# Shaping a nanobody against a Streptomyces acyl carrier protein

The target is an acyl carrier protein from an unclassified Streptomyces. Proteins of this family hold growing chains during fatty acid or polyketide synthesis.

Target sequence: MDTIDPTDSLAVVAAAIAGEVEIATAELDLDCPIRSIPGLESVKLLRAIAEIERVRSVAIPDDFLFEAETARELAGLIEGLPKESS

Starting nanobody: QVQLVESGGGLVQPGGRLRLSCAASGFTFGSIVIQWYRQSPGTERELVAAILVRKGIADYGDSVKGRFTISRDNAKTTVYLEMNSLKPEDTATYYCSAFEDGRDYWGRGTQVTVSS

Folding the sequences together gives this model.
Amino acid sequence: MDTIDPTDSLAVVAAAIAGEVEIATAELDLDCPIRSIPGLESVKLLRAIAEIERVRSVAIPDDFLFEAETARELAGLIEGLPKESS
Amino acid sequence: QVQLVESGGGLVQPGGRLRLSCAASGFTFGSIVIQWYRQSPGTERELVAAILVRKGIADYGDSVKGRFTISRDNAKTTVYLEMNSLKPEDTATYYCSAFEDGRDYWGRGTQVTVSS
């Protein structure tokens, strides 16, 4: 399936990160430390965050980036965020 | 139409300072990452600094940490690279790049030369 449900925080986070490291979303290990993901340099992480914010229409608080170690944890924190007005 | 215009490059002595500017226009509101890359002849482009403009979160290449600072002015849509304690090894063409809506945009570059 090529379509990502923009309301599914885990799917959105996984697709954004996998896209930056050029792997299939299903191949991304959601439970390893984000900093251990091969090829995910800091700038690629910033780019993934920008994409997640766009797709989810949220502003991700800075402290989430320090609190979450894994993609799954980050998605859980994002799930509770209010949508931004356009 | 999206435009990125770099300025502020030049010739400076070792230990000197420069401030590069990247004026970004034509971008729609949203999360945008502005990046500075540099390249010397015969080498690949090297990340210097990046900033997630909405949040102000910055990242730096290892060779410039502690010497360079990236910052933003959203009211003017301009991102700055403050370069301090410049070394001959910093000599390169510096490129501004923007990542927005899944797409990369590049400026034309500005030359920085650090020489005695």

The site centres on a helical stretch of the target from S42 to R54, with nonpolar residues (V43, L46, I49, A50) alongside charged ones (R47, E51, E53, R54). It extends to the loop from S57 to I60 and to E20, D62, L65 and E84.

Residues are numbered sequentially along each chain, not by an antibody scheme. Every replacement is in the binder, and each mutant is made from and compared with the running best, initially the starting nanobody. All structures and binding outcomes here come from computation, not measurement.

## 1. A50R + D59W + F99Q

In the binder's CDR2, A50 rests on target V43 and D59 hydrogen bonds to target S42. In CDR3, F99 lies against target R47. With all three replaced, predicted binding is far weaker, and no reliable pose emerges. Crowding by the larger side chains or loss of the ring at 99 could be responsible, but their effects cannot be separated.

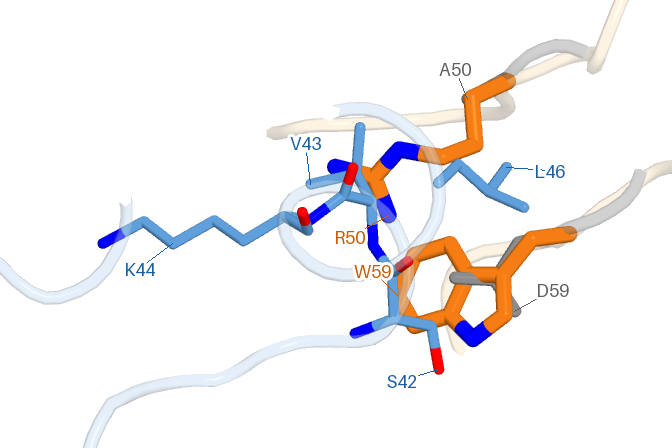
D59W and A50R, laid onto the earlier design's pose, with old side chains gray, new ones orange, and target S42, V43, K44 and L46 blue. Throughout, dashed lines are the polar contacts of just the one model drawn; a bond that most other predictions lack is treated as absent in the text.

## 2. V33P + D59N + F99Y

Binder V33, in CDR1, contacts target L46 and R47, while D59 and F99 meet target S42 and R47 respectively. Predicted binding is again much weaker, and the mutant's placement is uncertain. Proline removes a backbone NH and may distort CDR1, though either of the other replacements could contribute.

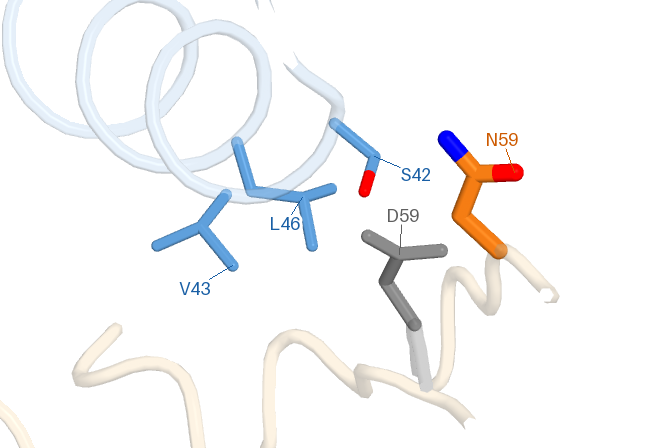
D59N beside target S42, V43 and L46.

## 3. L52F + K55Y

In CDR2, L52 sits against target I49 and A50. Binder K55 forms salt bridges with target E53 and D62, and both touches target I60 and hydrogen bonds to its backbone. The mutant is predicted to bind more weakly. Its contacts cannot be assigned with confidence, but two aromatic rings may be too bulky here.

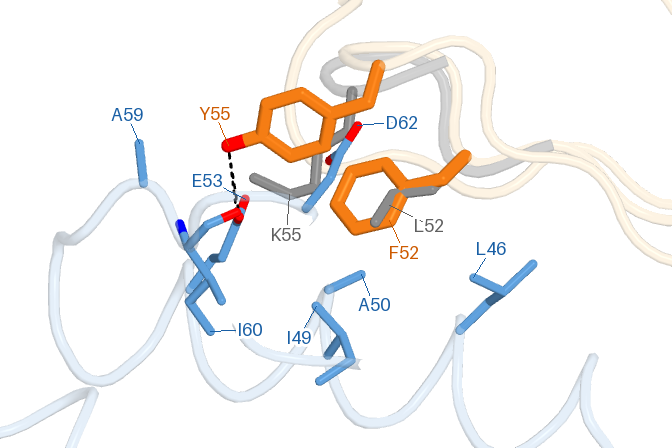
L52F and K55Y among target L46, I49, A50, E53, I60 and D62.

## 4. D104W

Binder D104, in CDR3, forms a salt bridge with target R47. Tryptophan weakens predicted binding and leaves no dependable pose. Since this replacement stands alone, it suggests that the charge pair is useful, although added bulk may also matter.

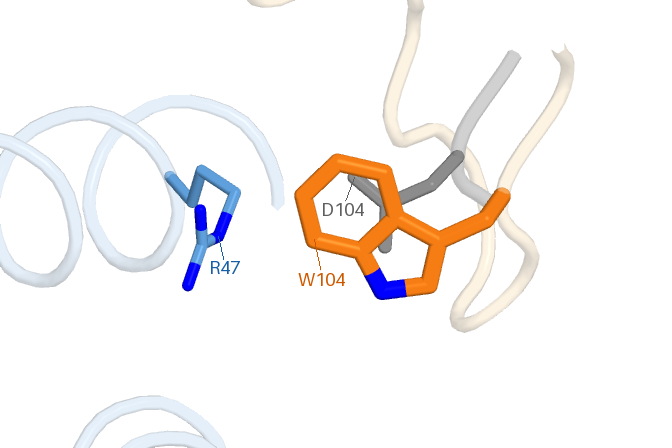
D104W next to target R47.

## 5. D101E

Also in CDR3, D101 lies against target R54 and makes a salt bridge with it. Predicted binding is about the same with glutamate, so the starting design remains the running best. E101 keeps the packing but loses the salt bridge, which suggests that this pairing adds little.

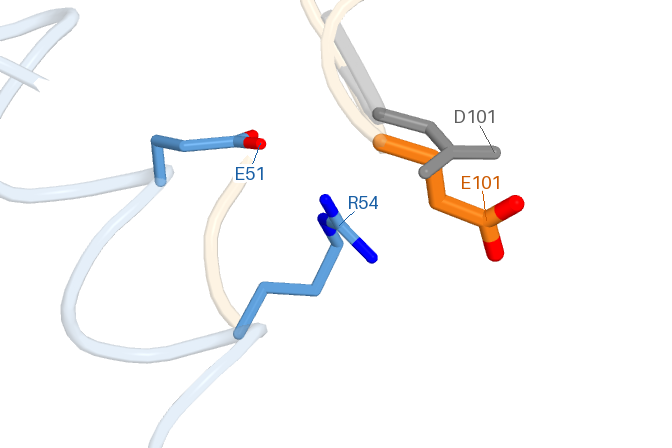
D101E with target E51 and R54.

## 6. G102Y

Binder G102, in CDR3, only grazes target E51. Tyrosine makes little difference to predicted binding and is not kept. Y102 contacts target E51, and both it and binder D101 gain backbone hydrogen bonds to that residue. However, the negative charges of D101 and target E51 now lie close together, perhaps cancelling the benefit.

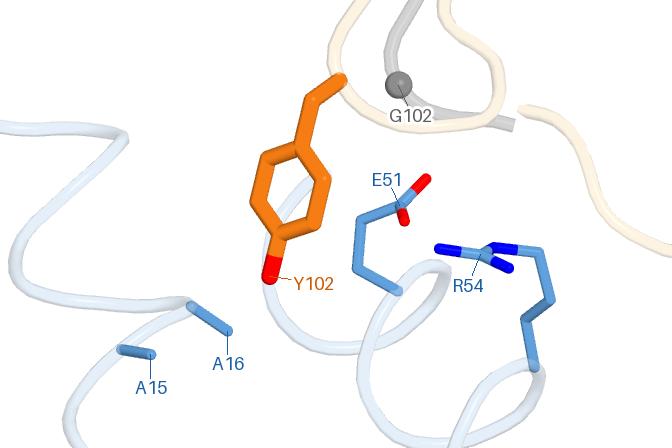
G102Y near target A15, A16, E51 and R54.

## 7. D101K

This replacement reverses the charge of binder D101, the salt bridge partner of target R54. Predicted binding is essentially unchanged, and the running best stands. K101 still leans on target R54, so charge seems unimportant at this position.

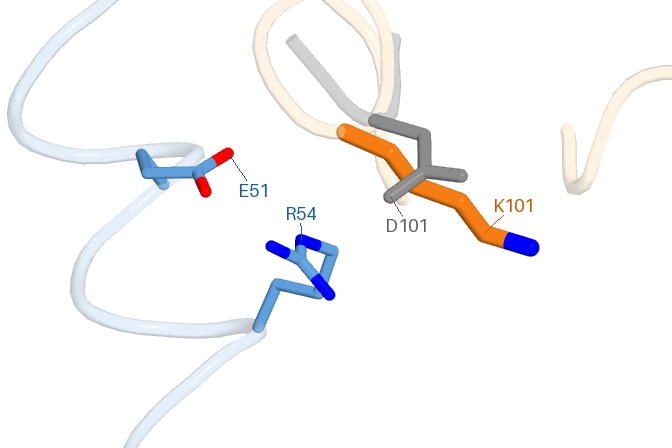
D101K with target E51 and R54.

## 8. F99E

Binder F99, whose ring lies against target R47, becomes an acid. The result is weaker predicted binding, with no trustworthy pose. Glutamate might seem a natural partner for arginine, but arginine also offers a flat head and a nonpolar stem, which a ring probably covers better.

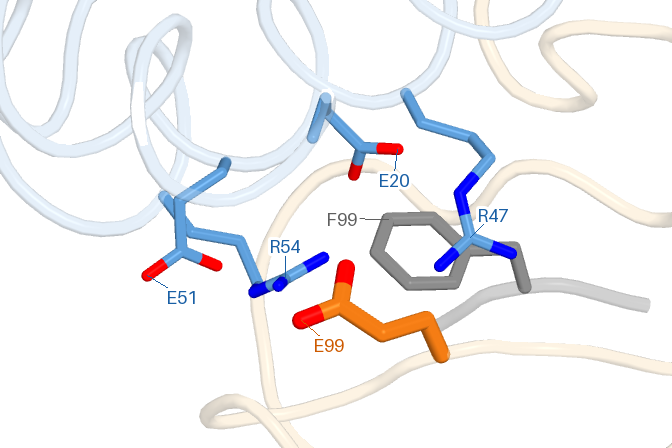
F99E amid target E20, R47, E51 and R54.

## 9. K55H

Binder K55, which bridges target E53 and D62 and contacts target I60, now changes alone. Predicted binding is far stronger, and this mutant becomes the running best.

H55 hydrogen bonds to both acids and fits against target E53, I60 and L65. Nearby, binder L52 gains contact with target L46, and binder R54 with target E53 and A59. The likely reason is that a compact polar ring satisfies the acids while letting CDR2 settle more closely. An acidic patch does not always need a full positive charge opposite it.

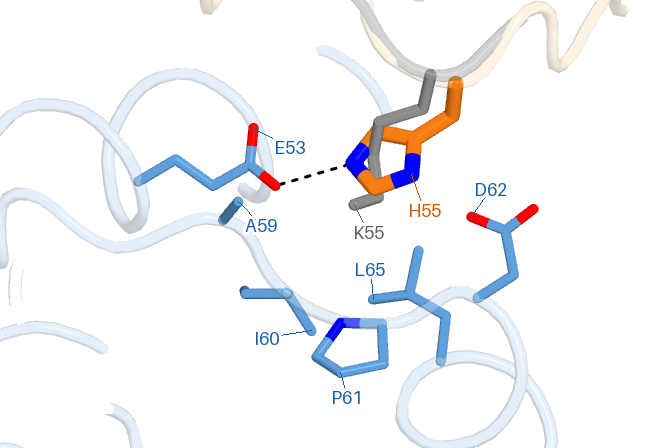
K55H among target E53, I60, D62 and L65.

## 10. G102A

In the new running best, binder G102 makes a backbone hydrogen bond to target E51. Predicted binding holds steady with alanine, and glycine stays. A102 merely brushes target E51 and R54, so the lost hydrogen bond appears dispensable.

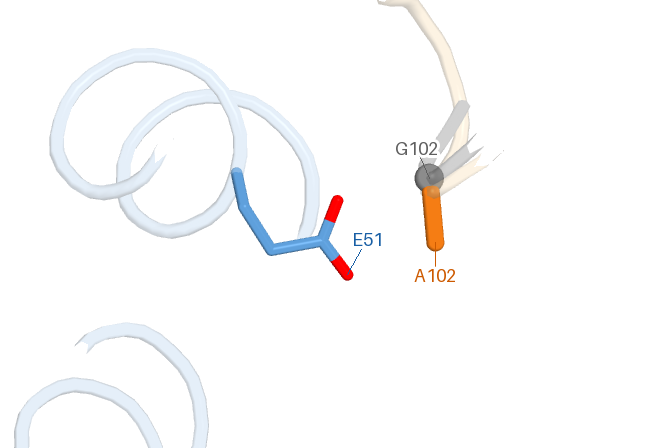
G102A beside target E51.

## 11. R54I

The binder's own R54, in CDR2, forms salt bridges with target E53 and E84 and lies along target E53 and A59. With isoleucine, predicted binding is weaker. I54 makes no lasting contact with the target, probably because it has neither the reach nor the charge of arginine.

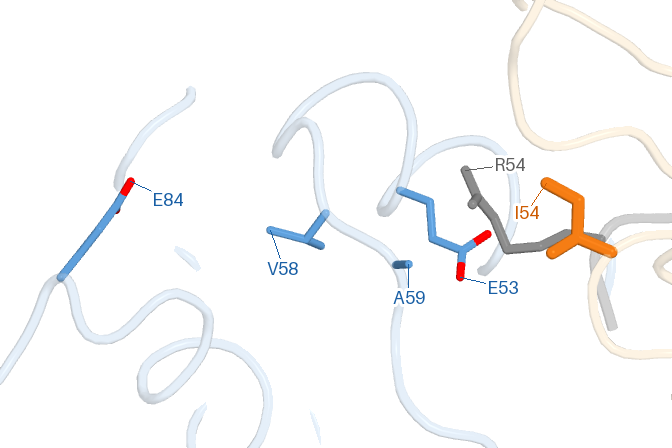
R54I near target E53, V58, A59 and E84.

## 12. S31Y + D101G

In CDR1, S31 touches target A50 and hydrogen bonds to target E53, while binder D101 pairs with target R54. Together the replacements strengthen predicted binding, and both join K55H in the running best.

Y31 lies across target E53 and R54 and hydrogen bonds to target E84, whereas G101 hardly meets the target. Packing is lost between binder Q35 and target V43, and between binder R54 and target E53. The tyrosine's broader contact may explain the gain, but so may a more flexible CDR3, and neither replacement is tested alone.

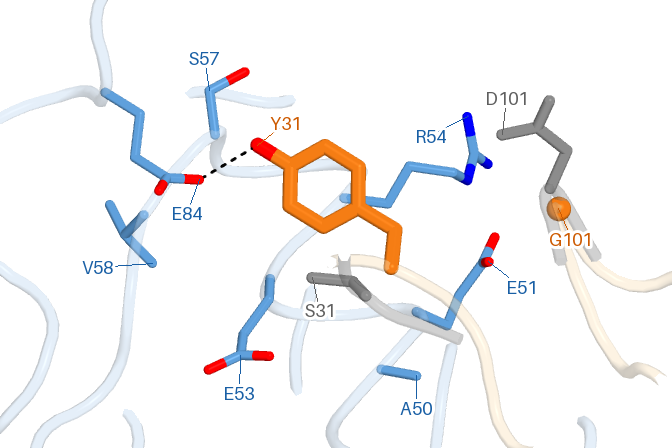
S31Y and D101G with target A50, E51, E53, R54 and E84.

## 13. R54F

Binder R54 still bridges target E53 and E84 and touches target A59. Phenylalanine makes predicted binding far weaker. F54 keeps the contact with target A59 but neither salt bridge. Taken with R54I, this points to charge pairing as the main job of this position.

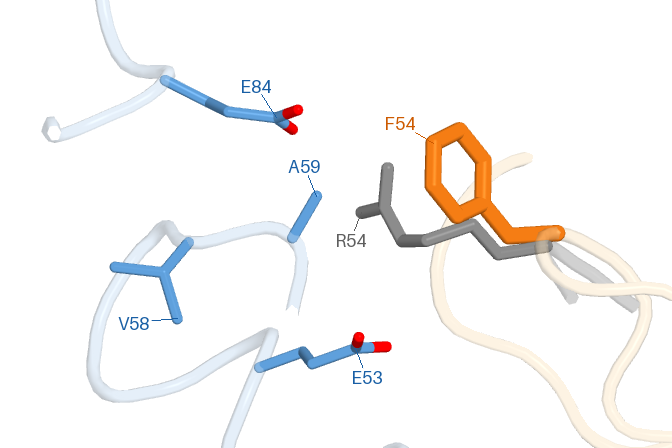
R54F near target E53, V58, A59 and E84.

## 14. G30P

Binder G30, in CDR1, has only glancing contact with target E53. Predicted binding scarcely moves, and proline is not adopted. P30 is just as peripheral, and although binder R54 regains its packing against target E53, that brings no evident benefit.

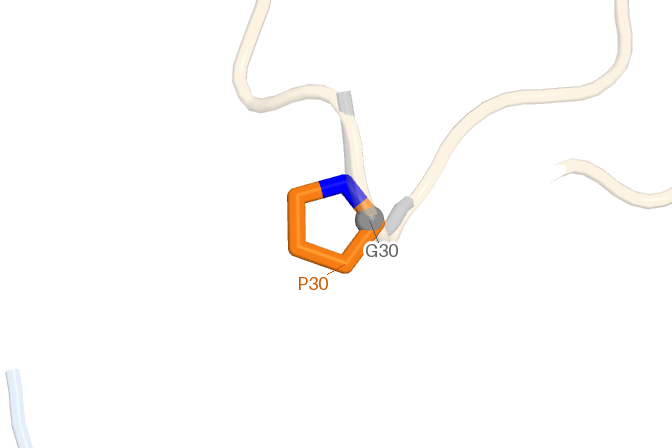
G30P, with no target residue close enough to draw.

## 15. G30N + Y31N + G101A

Binder G30 and G101 skim the target, while Y31 contacts target E53, R54 and E84. This mutant is about level with the running best in predicted binding and does not displace it.

N30 has no stable contact and N31 only grazes target A50, but A101 meets target R54 and binder Q35 returns to target V43. These gains may offset the loss of the tyrosine, or its contacts may matter less than they appear to.

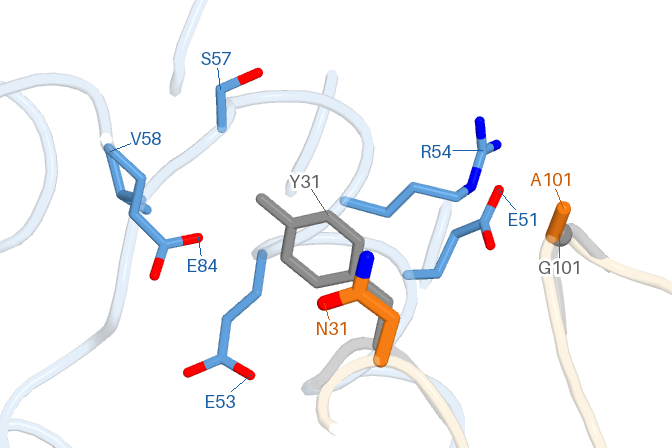
Y31N and G101A with target E51, E53, R54 and E84.

## 16. D59Y

Binder D59 hydrogen bonds to target S42. Tyrosine gives similar predicted binding, so aspartate is retained. Y59 rests against target S42 instead, apparently an even trade. This tolerance hints that position 59 is not the main problem in mutants 1 and 2, though they put different residues there.

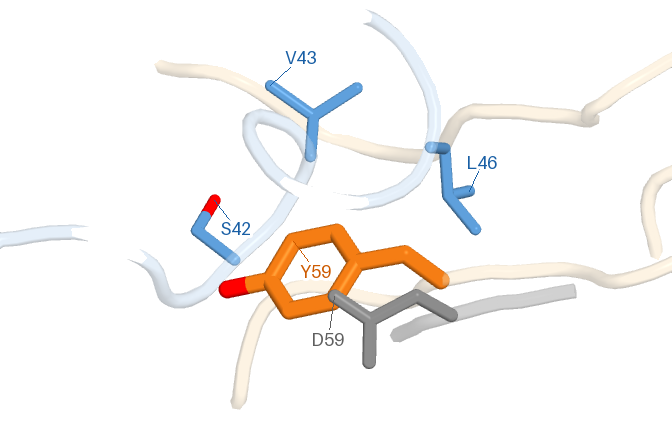
D59Y beside target S42, V43 and L46.

## 17. G101Y

Binder G101 sits just within reach of target E51 and R54. Predicted binding becomes much weaker with tyrosine. Y101 contacts target R54, but over in CDR2, binder R54 loses its salt bridge to target E53 and its contact with target A59. Flexible glutamate and lysine are tolerated here in the starting design, so the rigid ring may be shifting the binder at the expense of better contacts.

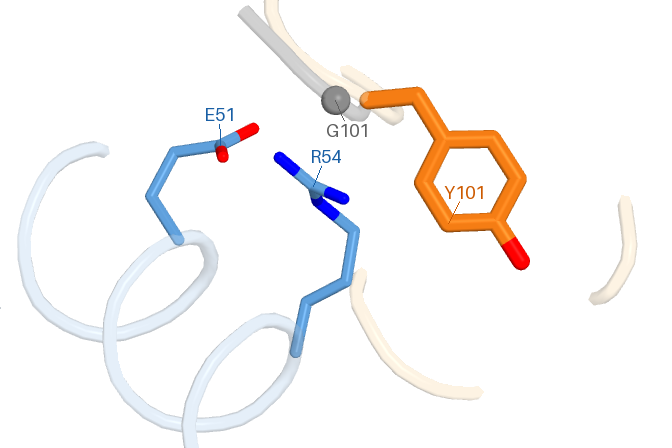
G101Y with target E51 and R54.

## 18. I32S + E100F + G102I

In CDR1, I32 lightly touches target A50. In CDR3, E100 has no persistent contact and G102 grazes target E51. Predicted binding is stronger, and all three replacements enter the running best.

F100 now lies against target R54 and I102 against target E51. S32 remains marginal, and binder A50 loses contact with target V43. Covering the stems of charged target side chains plausibly helps, as might removing an acid from a loop near target E51, but no single replacement can be credited.

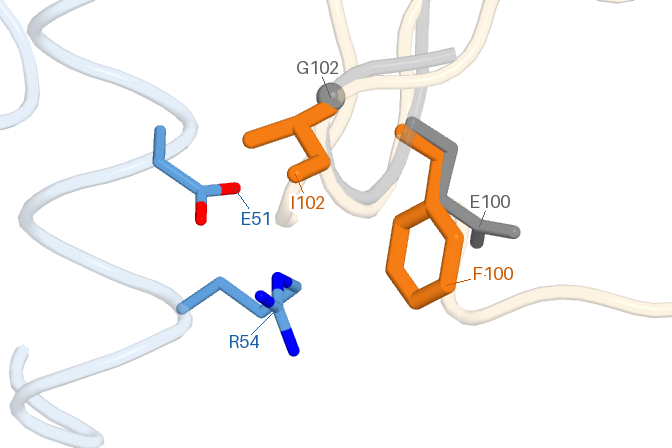
E100F and G102I with target E51 and R54.

## What the target wants from a binder

The best design overall is mutant 18, which carries S31Y + I32S + K55H + E100F + D101G + G102I. Its predicted binding is far stronger than that of the start, and its interface is modelled with confidence.

Final nanobody: QVQLVESGGGLVQPGGRLRLSCAASGFTFGYSVIQWYRQSPGTERELVAAILVRHGIADYGDSVKGRFTISRDNAKTTVYLEMNSLKPEDTATYYCSAFFGIRDYWGRGTQVTVSS

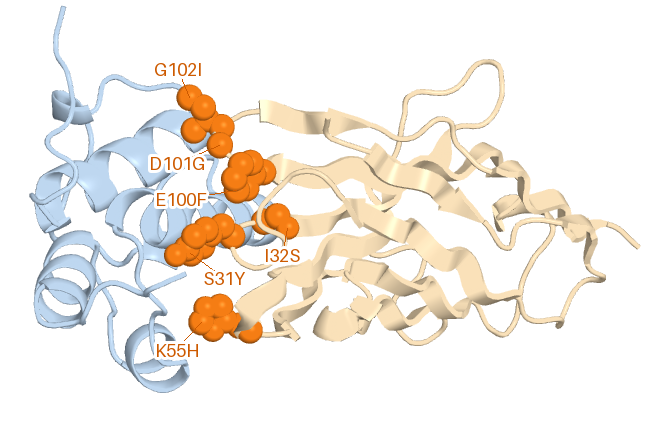
The final complex, with the target pale blue, the binder pale orange and side chains that differ from the start as orange spheres.

The predictions most clearly favor two CDR2 residues facing the target's acids: arginine at 54 to pair with target E53 and E84, and histidine at 55 to hydrogen bond with target E53 and D62 while touching target L65. Around target R47, they favor the ring of binder F99 and the negative charge of binder D104. Binder V33, L47, L52 and I57 cover the nonpolar part of the helix, although none is tested alone.

Tyrosine at binder position 31, phenylalanine at 100 and isoleucine at 102 add packing around target E51, E53 and R54, and are favored as parts of combinations. Binder positions 30 and 59 tolerate the single replacements tried, and 101 accepts either charge or a small residue.

The predictions argue against a nonpolar residue at binder position 54, glutamate at 99, tyrosine at 101, tryptophan at 104, and large aromatic rings at 52 and 55 together. Added bulk appears useful only when it leaves the polar contacts of binder R54 and H55 in place.